Designing a minibinder against a DUF2155 domain-containing protein

The target is a DUF2155 domain-containing protein from Paracoccaceae.

Target sequence: MRRHFAAILFFLIPAFSAAQQARENGAAELRWLDRTTGALQNIIVAQEAPVKQGPLEIHVHSCRSPLGEVSPDAFALVQITDWQRDETIFEGWMVASSPALNALEHPRYDVWVLRCKTL

Starting binder: QKSKLEEKFDKAYEGFLEKLEEEGIDVNKIPAFTLITFFVLYAANPDISAKEAAEKYKEEAAQ

Predicted complex (target, then binder):
């Protein structure tokens, strides 16, 4: 009895219902800070349409938000390149509710996700 | 249409969930965004196992 449930109840992986509790969006709104000058800007980066901000090229591969709508949290898959040196300096998921969890490590600039956007 | 990078991370996320289940954690009882937060911690620190990431989250959530 329990063996059937265990294997079958692990349906969550094949059914991927838990992984589908997030909505795919077309863009992310990020905040960019130049710590040297204090310049603070919100930028919208469309999925798969990289933008340049200062020496950084920011590429959003995906932005996902909860389907529940009561919490506007956002998970953005972001790749950041120093475009003059063609050097990728960040590649991972940013989480709007916990911006320090996986933060860009750069001596001058901070970049973090605020929310996903539908374009 | 997922990019190759997105596919790579999606597969890593599925592997993370499988490891949690192997360690006896019922992922169906954890909110999806909590699981994704654990995964981001694990992915950002490759020296930490999926179980260690989950335990660290539980400690932080208890504070």
């Amino acid at each position: 009895m329990r063996r059937h449930f265990a294997a079958i109840l692990f349906f969550l992986i094949p059914a991927f219902s838990a992984a589908q509790q997030a909505r795919e969006n077309g863009a992310a709104e990020l905040r960019w800070l130049d710590r040297t000058t204090g310049a603070l800007q919100n930028i919208i980066v469309a999925q798969e349409a990289p933008v340049k901000q200062g020496p950084l090229e920011i590429h959003v591969h995906s932005c996902r938000s909860p389907l529940g709508e009561v919490s506007p949290d956002a998970f953005a898959l972001v790749q950041i390149t120093d475009w003059q040196r063609d050097e990728t300096i960040f590649e991972g998921w940013m989480v709007a509710s916990s911006p320090a969890l996986n933060a860009l490590e750069h001596p001058r600039y901070d970049v973090w996700v605020l929310r996903c956007k539908t374009l | 249409q997922k990019s190759k990078l997105e596919e790579k991370f999606d597969k890593a996320y599925e592997g993370f969930l499988e490891k949690l289940e192997e360690e006896g954690i019922d992922v169906n009882k954890i909110p999806a965004f909590t699981l994704i937060t654990f995964f981001v911690l694990y992915a950002a620190n490759p020296d930490i196992s999926a179980k260690e990431a989950a335990e660290k989250y539980k400690e932080e959530a208890a504070q």

The structures here are computed rather than measured, so read every effect on binding as a prediction.

1. Q: What do F9K and Y13T do in the binder's first helix? A: They are predicted to weaken binding greatly. In the starting design, the parent until a variant betters it, F9 rests against target L77 and W93, while Y13 has no steady partner. The variant cannot be placed reliably on the target. A charged lysine probably suits that hydrophobic patch poorly, though Y13T may share the blame.

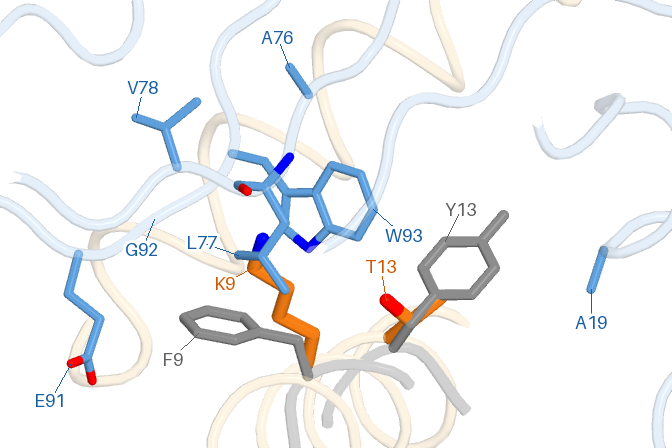
F9K and Y13T, overlaid on the parent's pose near target L77 and W93, with old side chains gray, new ones orange and target residues blue. Dashes in these pictures mark polar contacts in a single prediction; a bond that most other predictions lack is treated as absent in the text.

2. Q: How does the binder fare with D10Y in helix 1 and V40I in helix 2? A: Predicted binding is weaker, and the pose becomes uncertain. The parent's D10 forms a salt bridge with target R64, and its V40 lies against target W93, V95, L101 and N102. Tyrosine removes the charge and isoleucine adds bulk, but their effects cannot be separated here.

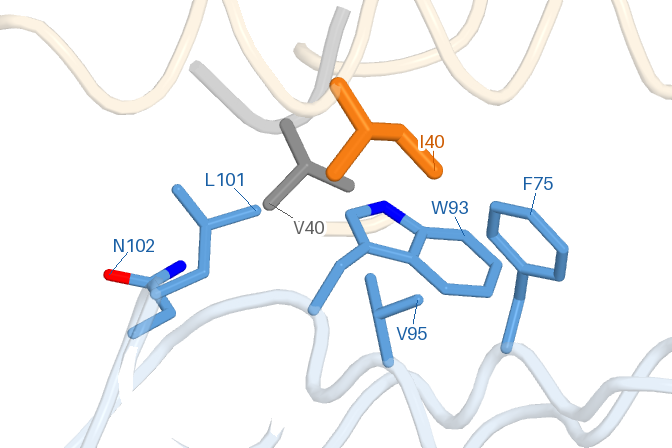
V40I among target W93, V95, L101 and N102.

3. Q: What follows from L5N alone, early in helix 1? A: This replacement is predicted to be damaging. Binder L5 nestles against target H61, L77 and E91, whereas the variant has no dependable pose. Asparagine is similar in size but polar, which suggests that leucine's hydrophobic surface matters.

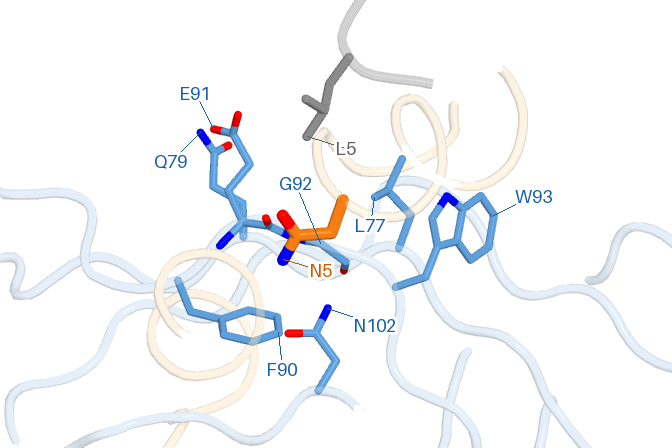
L5N, overlaid on the parent's pose near target L77, Q79 and E91.

4. Q: Does exchanging one acid for another, D10E, make a difference? A: It brings a predicted loss. Glutamate keeps the charge that pairs binder D10 with target R64, yet the variant's placement is unclear. The extra methylene may spoil the geometry of the salt bridge, so charge alone seems insufficient.

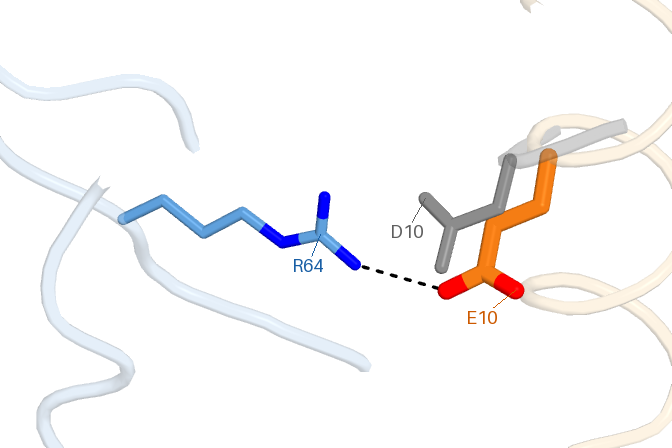
D10E beside target R64.

5. Q: What happens when helix 2 takes I36T and V40Y? A: The pair is predicted to weaken binding. In the parent, I36 leans on target F75, and V40 sits by target W93 and L101. Threonine offers less hydrophobic surface and tyrosine may crowd its site, but without a trustworthy pose both explanations are tentative.

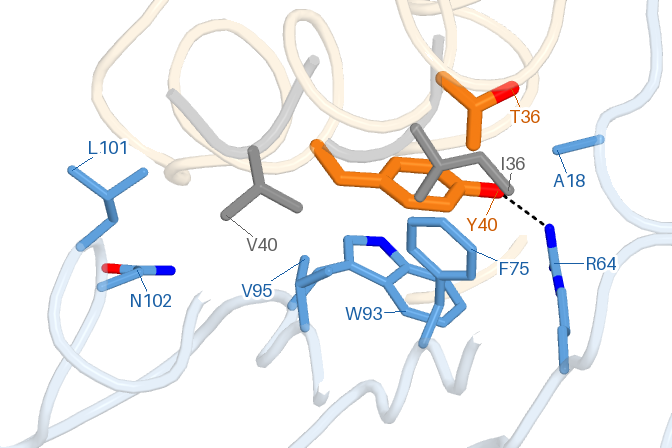
I36T and V40Y with target F75, W93, V95 and L101.

6. Q: What is the effect of E18Q, farther along helix 1? A: It is predicted to be tolerated, with essentially no change. Neither glutamate nor glutamine holds a steady contact with the target, which probably explains why the charge matters little. The replacement is not carried forward.

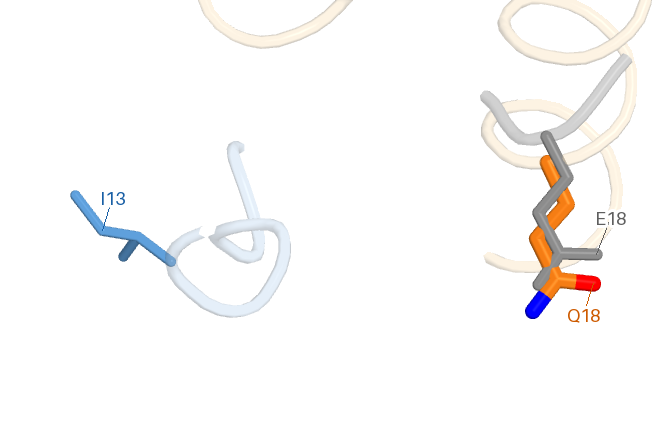
E18Q with target I13.

7. Q: How do Y13V in helix 1 and F33Y in helix 2 turn out? A: Together they give a predicted loss and an unresolved pose. Binder F33 fits against target A22, S65, P66 and F75, where an added hydroxyl might be hard to accommodate. Binder Y13 has no lasting target contact, but valine is a poor helix former and could also contribute.

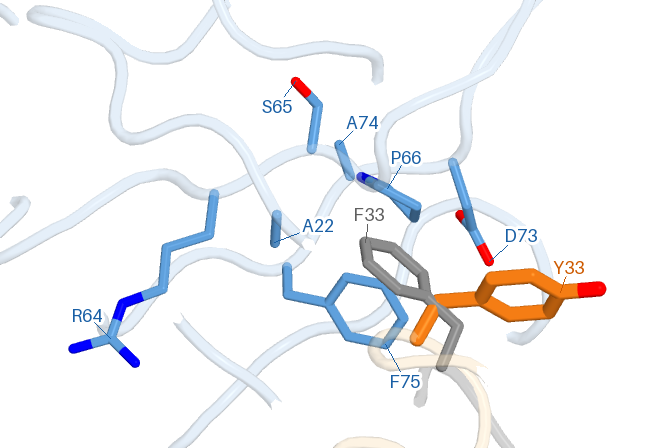
F33Y near target A22, S65, P66 and F75.

8. Q: What comes of E6W with E21I, both in helix 1? A: Predicted binding is weaker. Binder E6 forms a salt bridge with target R64, hydrogen-bonds to S62 and touches L77, while binder E21 has no regular partner. Tryptophan gives up the charge and may be too large, though the model leaves its contacts unsettled.

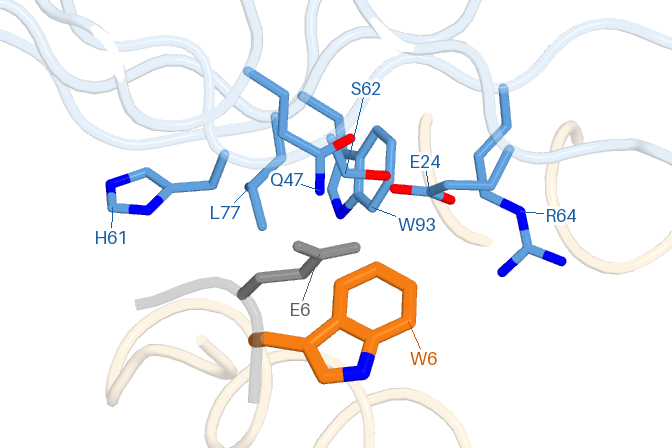
E6W with target E24, S62, R64 and L77.

9. Q: And E6R, combined with E18S in the same helix? A: This variant is predicted to be damaging, and it finds no convincing pose. Arginine puts a positive charge where binder E6 pairs with target R64, so repulsion or bulk is a plausible cause. Binder position 18 lacks a steady contact in the parent, making E18S the less likely culprit.

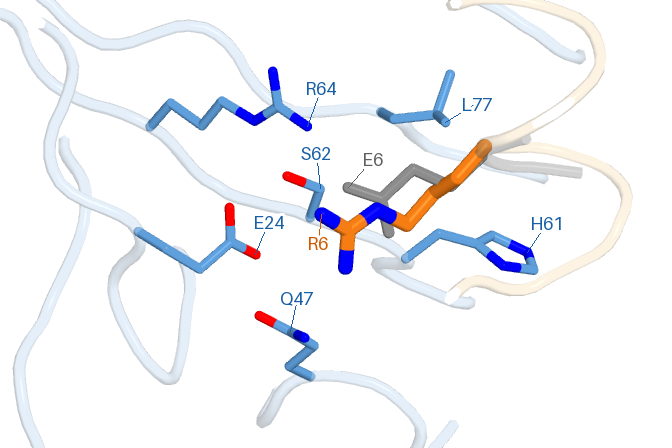
E6R near target E24, S62 and R64.

10. Q: What about E6L in helix 1 with F39Y in helix 2? A: Predicted binding is about the same, and the parent stays. Binder L6 loses the salt bridge and hydrogen bond but lies against target S62, L77 and W93. Hydrophobic contact may compensate, as may relief of the like-charge pairings of binder E6 with target E24 and binder K2 with target R64. Either ring at binder position 39 only grazes target W93.

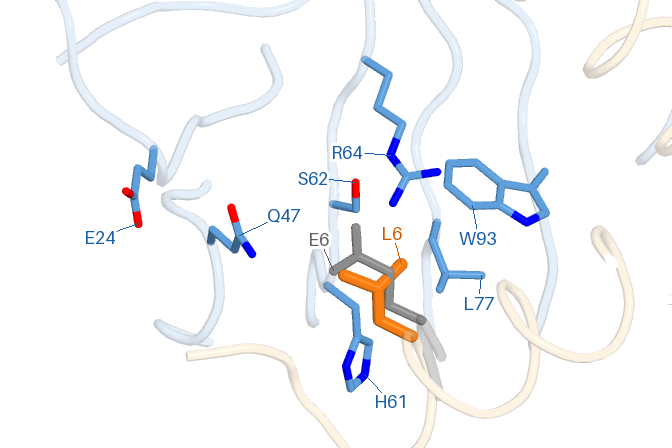
E6L with target S62, R64, L77 and W93.

11. Q: How does the binder respond to L5R in helix 1 and V40A in helix 2? A: The result is a predicted loss, with no reliable placement. Arginine brings charge to the leucine's site beside target H61 and L77, and alanine has less reach toward target W93 and L101. Either could erode hydrophobic packing.

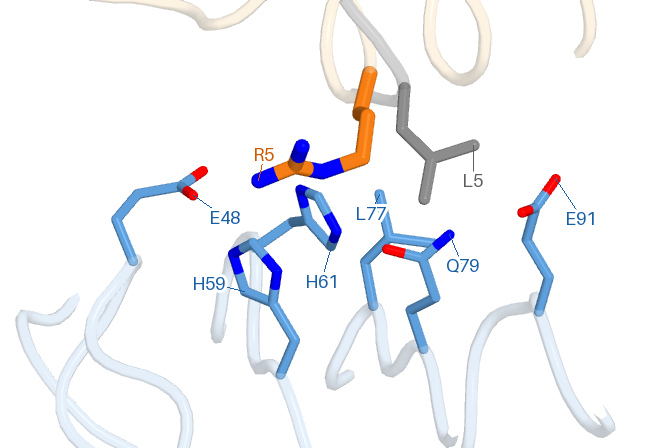
L5R, overlaid on the parent's pose near target H61, L77 and E91.

12. Q: What do L5A and Y13F do to helix 1's binding? A: They are predicted to weaken it, leaving the pose in doubt. Alanine is nonpolar but probably too short to cover target H61, L77 and E91 as leucine does. That reading fits the losses with L5N and L5R, although Y13F is not tested separately.

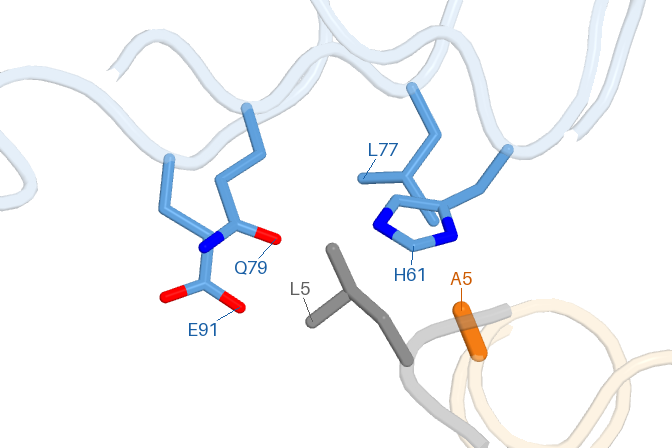
L5A with target H61, L77, Q79 and E91.

13. Q: What happens with I36F and A44K, both in helix 2? A: Predicted binding is much stronger, and this variant becomes the parent. Binder I36 meets only target F75, whereas F36 reaches both F75 and W93. Binder K44 keeps alanine's contact with target N102 and adds a hydrogen bond to the backbone of target L101. An aromatic ring among aromatic neighbors and a long hydrogen-bond donor beside a loop both make chemical sense, but neither can take sole credit.

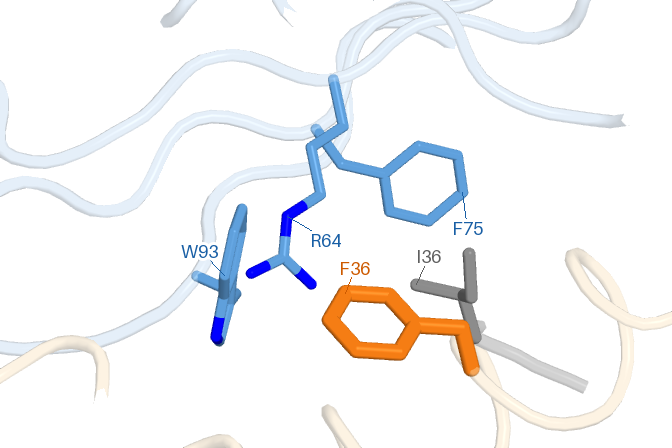
I36F with target R64, F75 and W93.

14. Q: What does S3Q do in the binder's opening loop? A: It is predicted to be damaging and is not kept. Binder S3 touches target H61 and hydrogen-bonds to it, while Q3 makes no persistent contact. Binder K2 no longer sits near the like-charged target R64, but any relief seems too small to compensate. The short serine apparently has the better reach for this histidine.

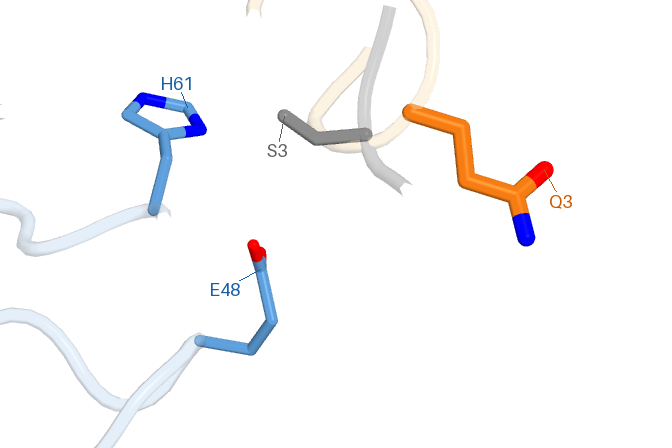
S3Q near target E48 and H61.

15. Q: How does T37K in helix 2 fare? A: It is predicted to strengthen binding and joins the parent. Threonine only brushes target F75 and L101. Lysine lies along target F75 and V95, forms a salt bridge with D73 and hydrogen-bonds to S97. Its hydrocarbon stem and charged tip seem to suit a hydrophobic patch with a polar rim. Elsewhere, binder F9 gains contact with target E91, and binder F33 loses target S65.

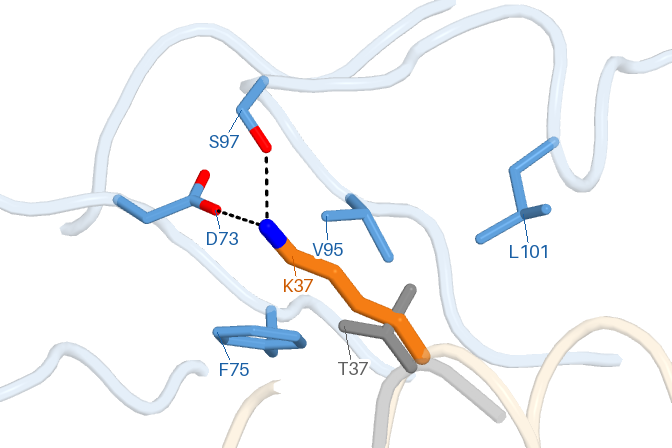
T37K with target D73, F75, V95 and S97.

16. Q: What results from E6F in helix 1 and F36H in helix 2? A: The predicted loss is large, and the variant has no credible pose. E6F removes the polar links to target S62 and R64, while F36H puts a smaller, more polar ring by target F75 and W93. Since the E6L variant is tolerated, ring bulk at binder position 6 or polarity at 36 seems likelier to explain this than lost charge alone.

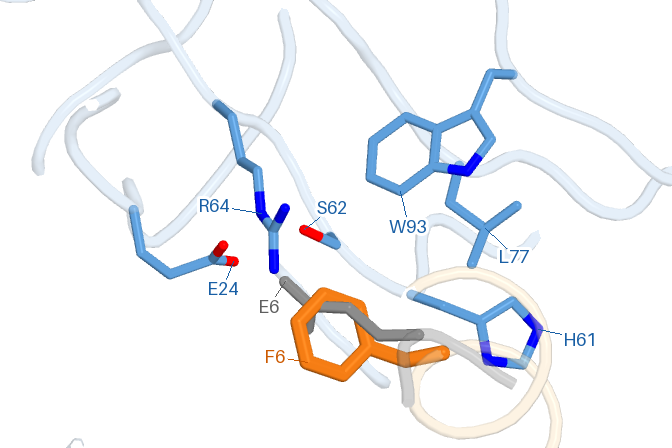
E6F near target S62, R64, L77 and W93.

17. Q: What is the effect of K44Q in helix 2? A: Predicted binding is weaker, so lysine stays. Binder K44 engages target N102 and the L101 backbone, while Q44 instead meets target G92 and W93 and hydrogen-bonds to the W93 backbone. Binder V40 trades target L101 and N102 for F75 and W93, and binder Y57 loses target L101. The binder appears to shift, suggesting that lysine helps hold it against this target loop.

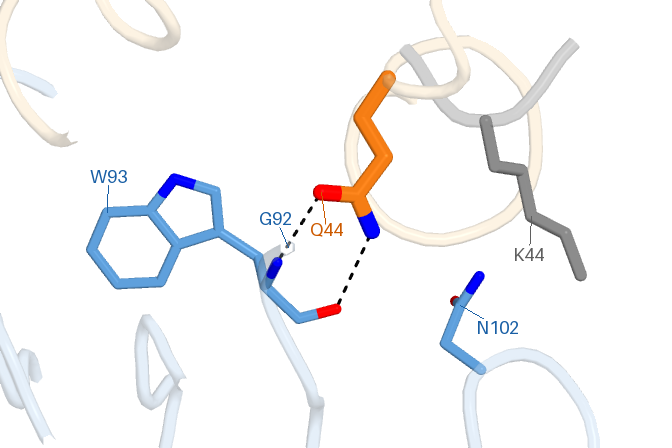
K44Q with target G92, W93 and N102, the parent overlaid on the variant's pose.

18. Q: What do F38M and V40I do together in helix 2? A: They are predicted to be advantageous, and both are kept. Binder position 38 has no steady target contact before or after. Binder I40 retains target L101 and N102 and exchanges V95 for W93. Binder Y13 and F36 gain target F16, while binder K37 gains target L101 but loses its bonds to D73 and S97. Added hydrophobic packing may outweigh those losses, though the contacts do not show which replacement is responsible. V40I also appears in the unsuccessful D10Y variant, so that loss may reflect D10Y or the different parent.

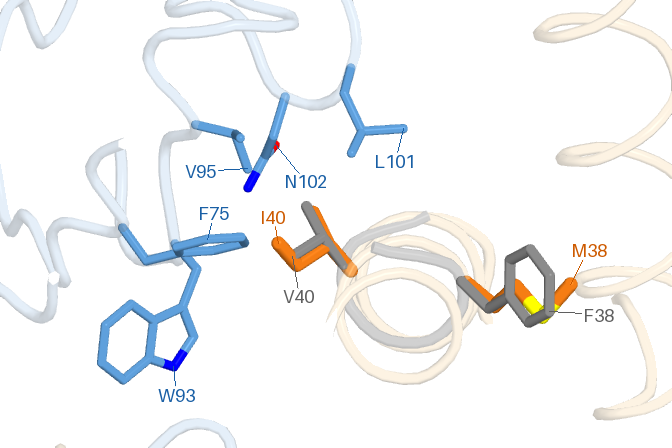
V40I and F38M with target W93, V95, L101 and N102.

The best design overall carries I36F, T37K, F38M, V40I and A44K. Its interface is modeled with confidence, and its predicted binding is much stronger than the starting binder's.

Final binder: QKSKLEEKFDKAYEGFLEKLEEEGIDVNKIPAFTLFKMFILYAKNPDISAKEAAEKYKEEAAQ

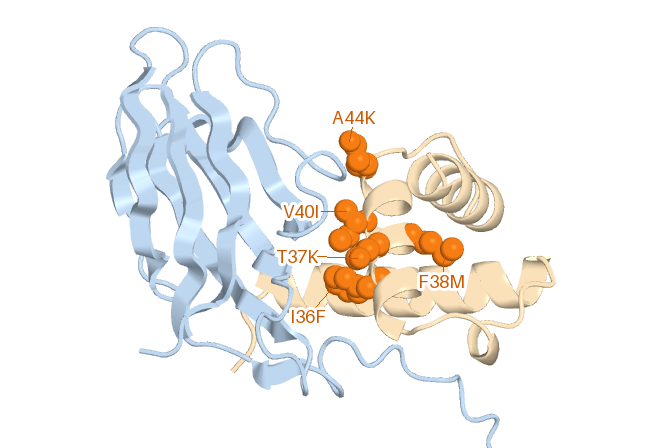
The whole final complex, with the target pale blue, the binder pale orange and side chains that differ from the start as orange spheres.

The predictions favor a binder that covers the target's hydrophobic strand residues F75, L77 and W93 and reaches its loop at L101 and N102. On the binder's first helix, that means keeping leucine at 5 and phenylalanine at 9, flanked by short polar residues: serine at 3 in the preceding loop for target H61, and aspartate at 10 for target R64. Binder position 6 accepts glutamate or, in the one pairing tried, leucine.

All the retained replacements lie in the binder's second helix. There the predictions favor phenylalanines at 33 and 36 against target F75, a medium-sized branched hydrophobic residue at 40, and lysines at 37 and 44, which can both pack and make polar contacts. Methionine at 38 accompanies a gain without a clear role at the interface.

The predictions disfavor a polar residue at binder position 5, longer side chains at 3 and 10, and glutamine at 44. With less certainty, because these replacements come in pairs, they also argue against alanine at 5, lysine at 9, arginine or an aromatic ring at 6, tyrosine at 33, polar residues at 36, and very small or very large residues at 40.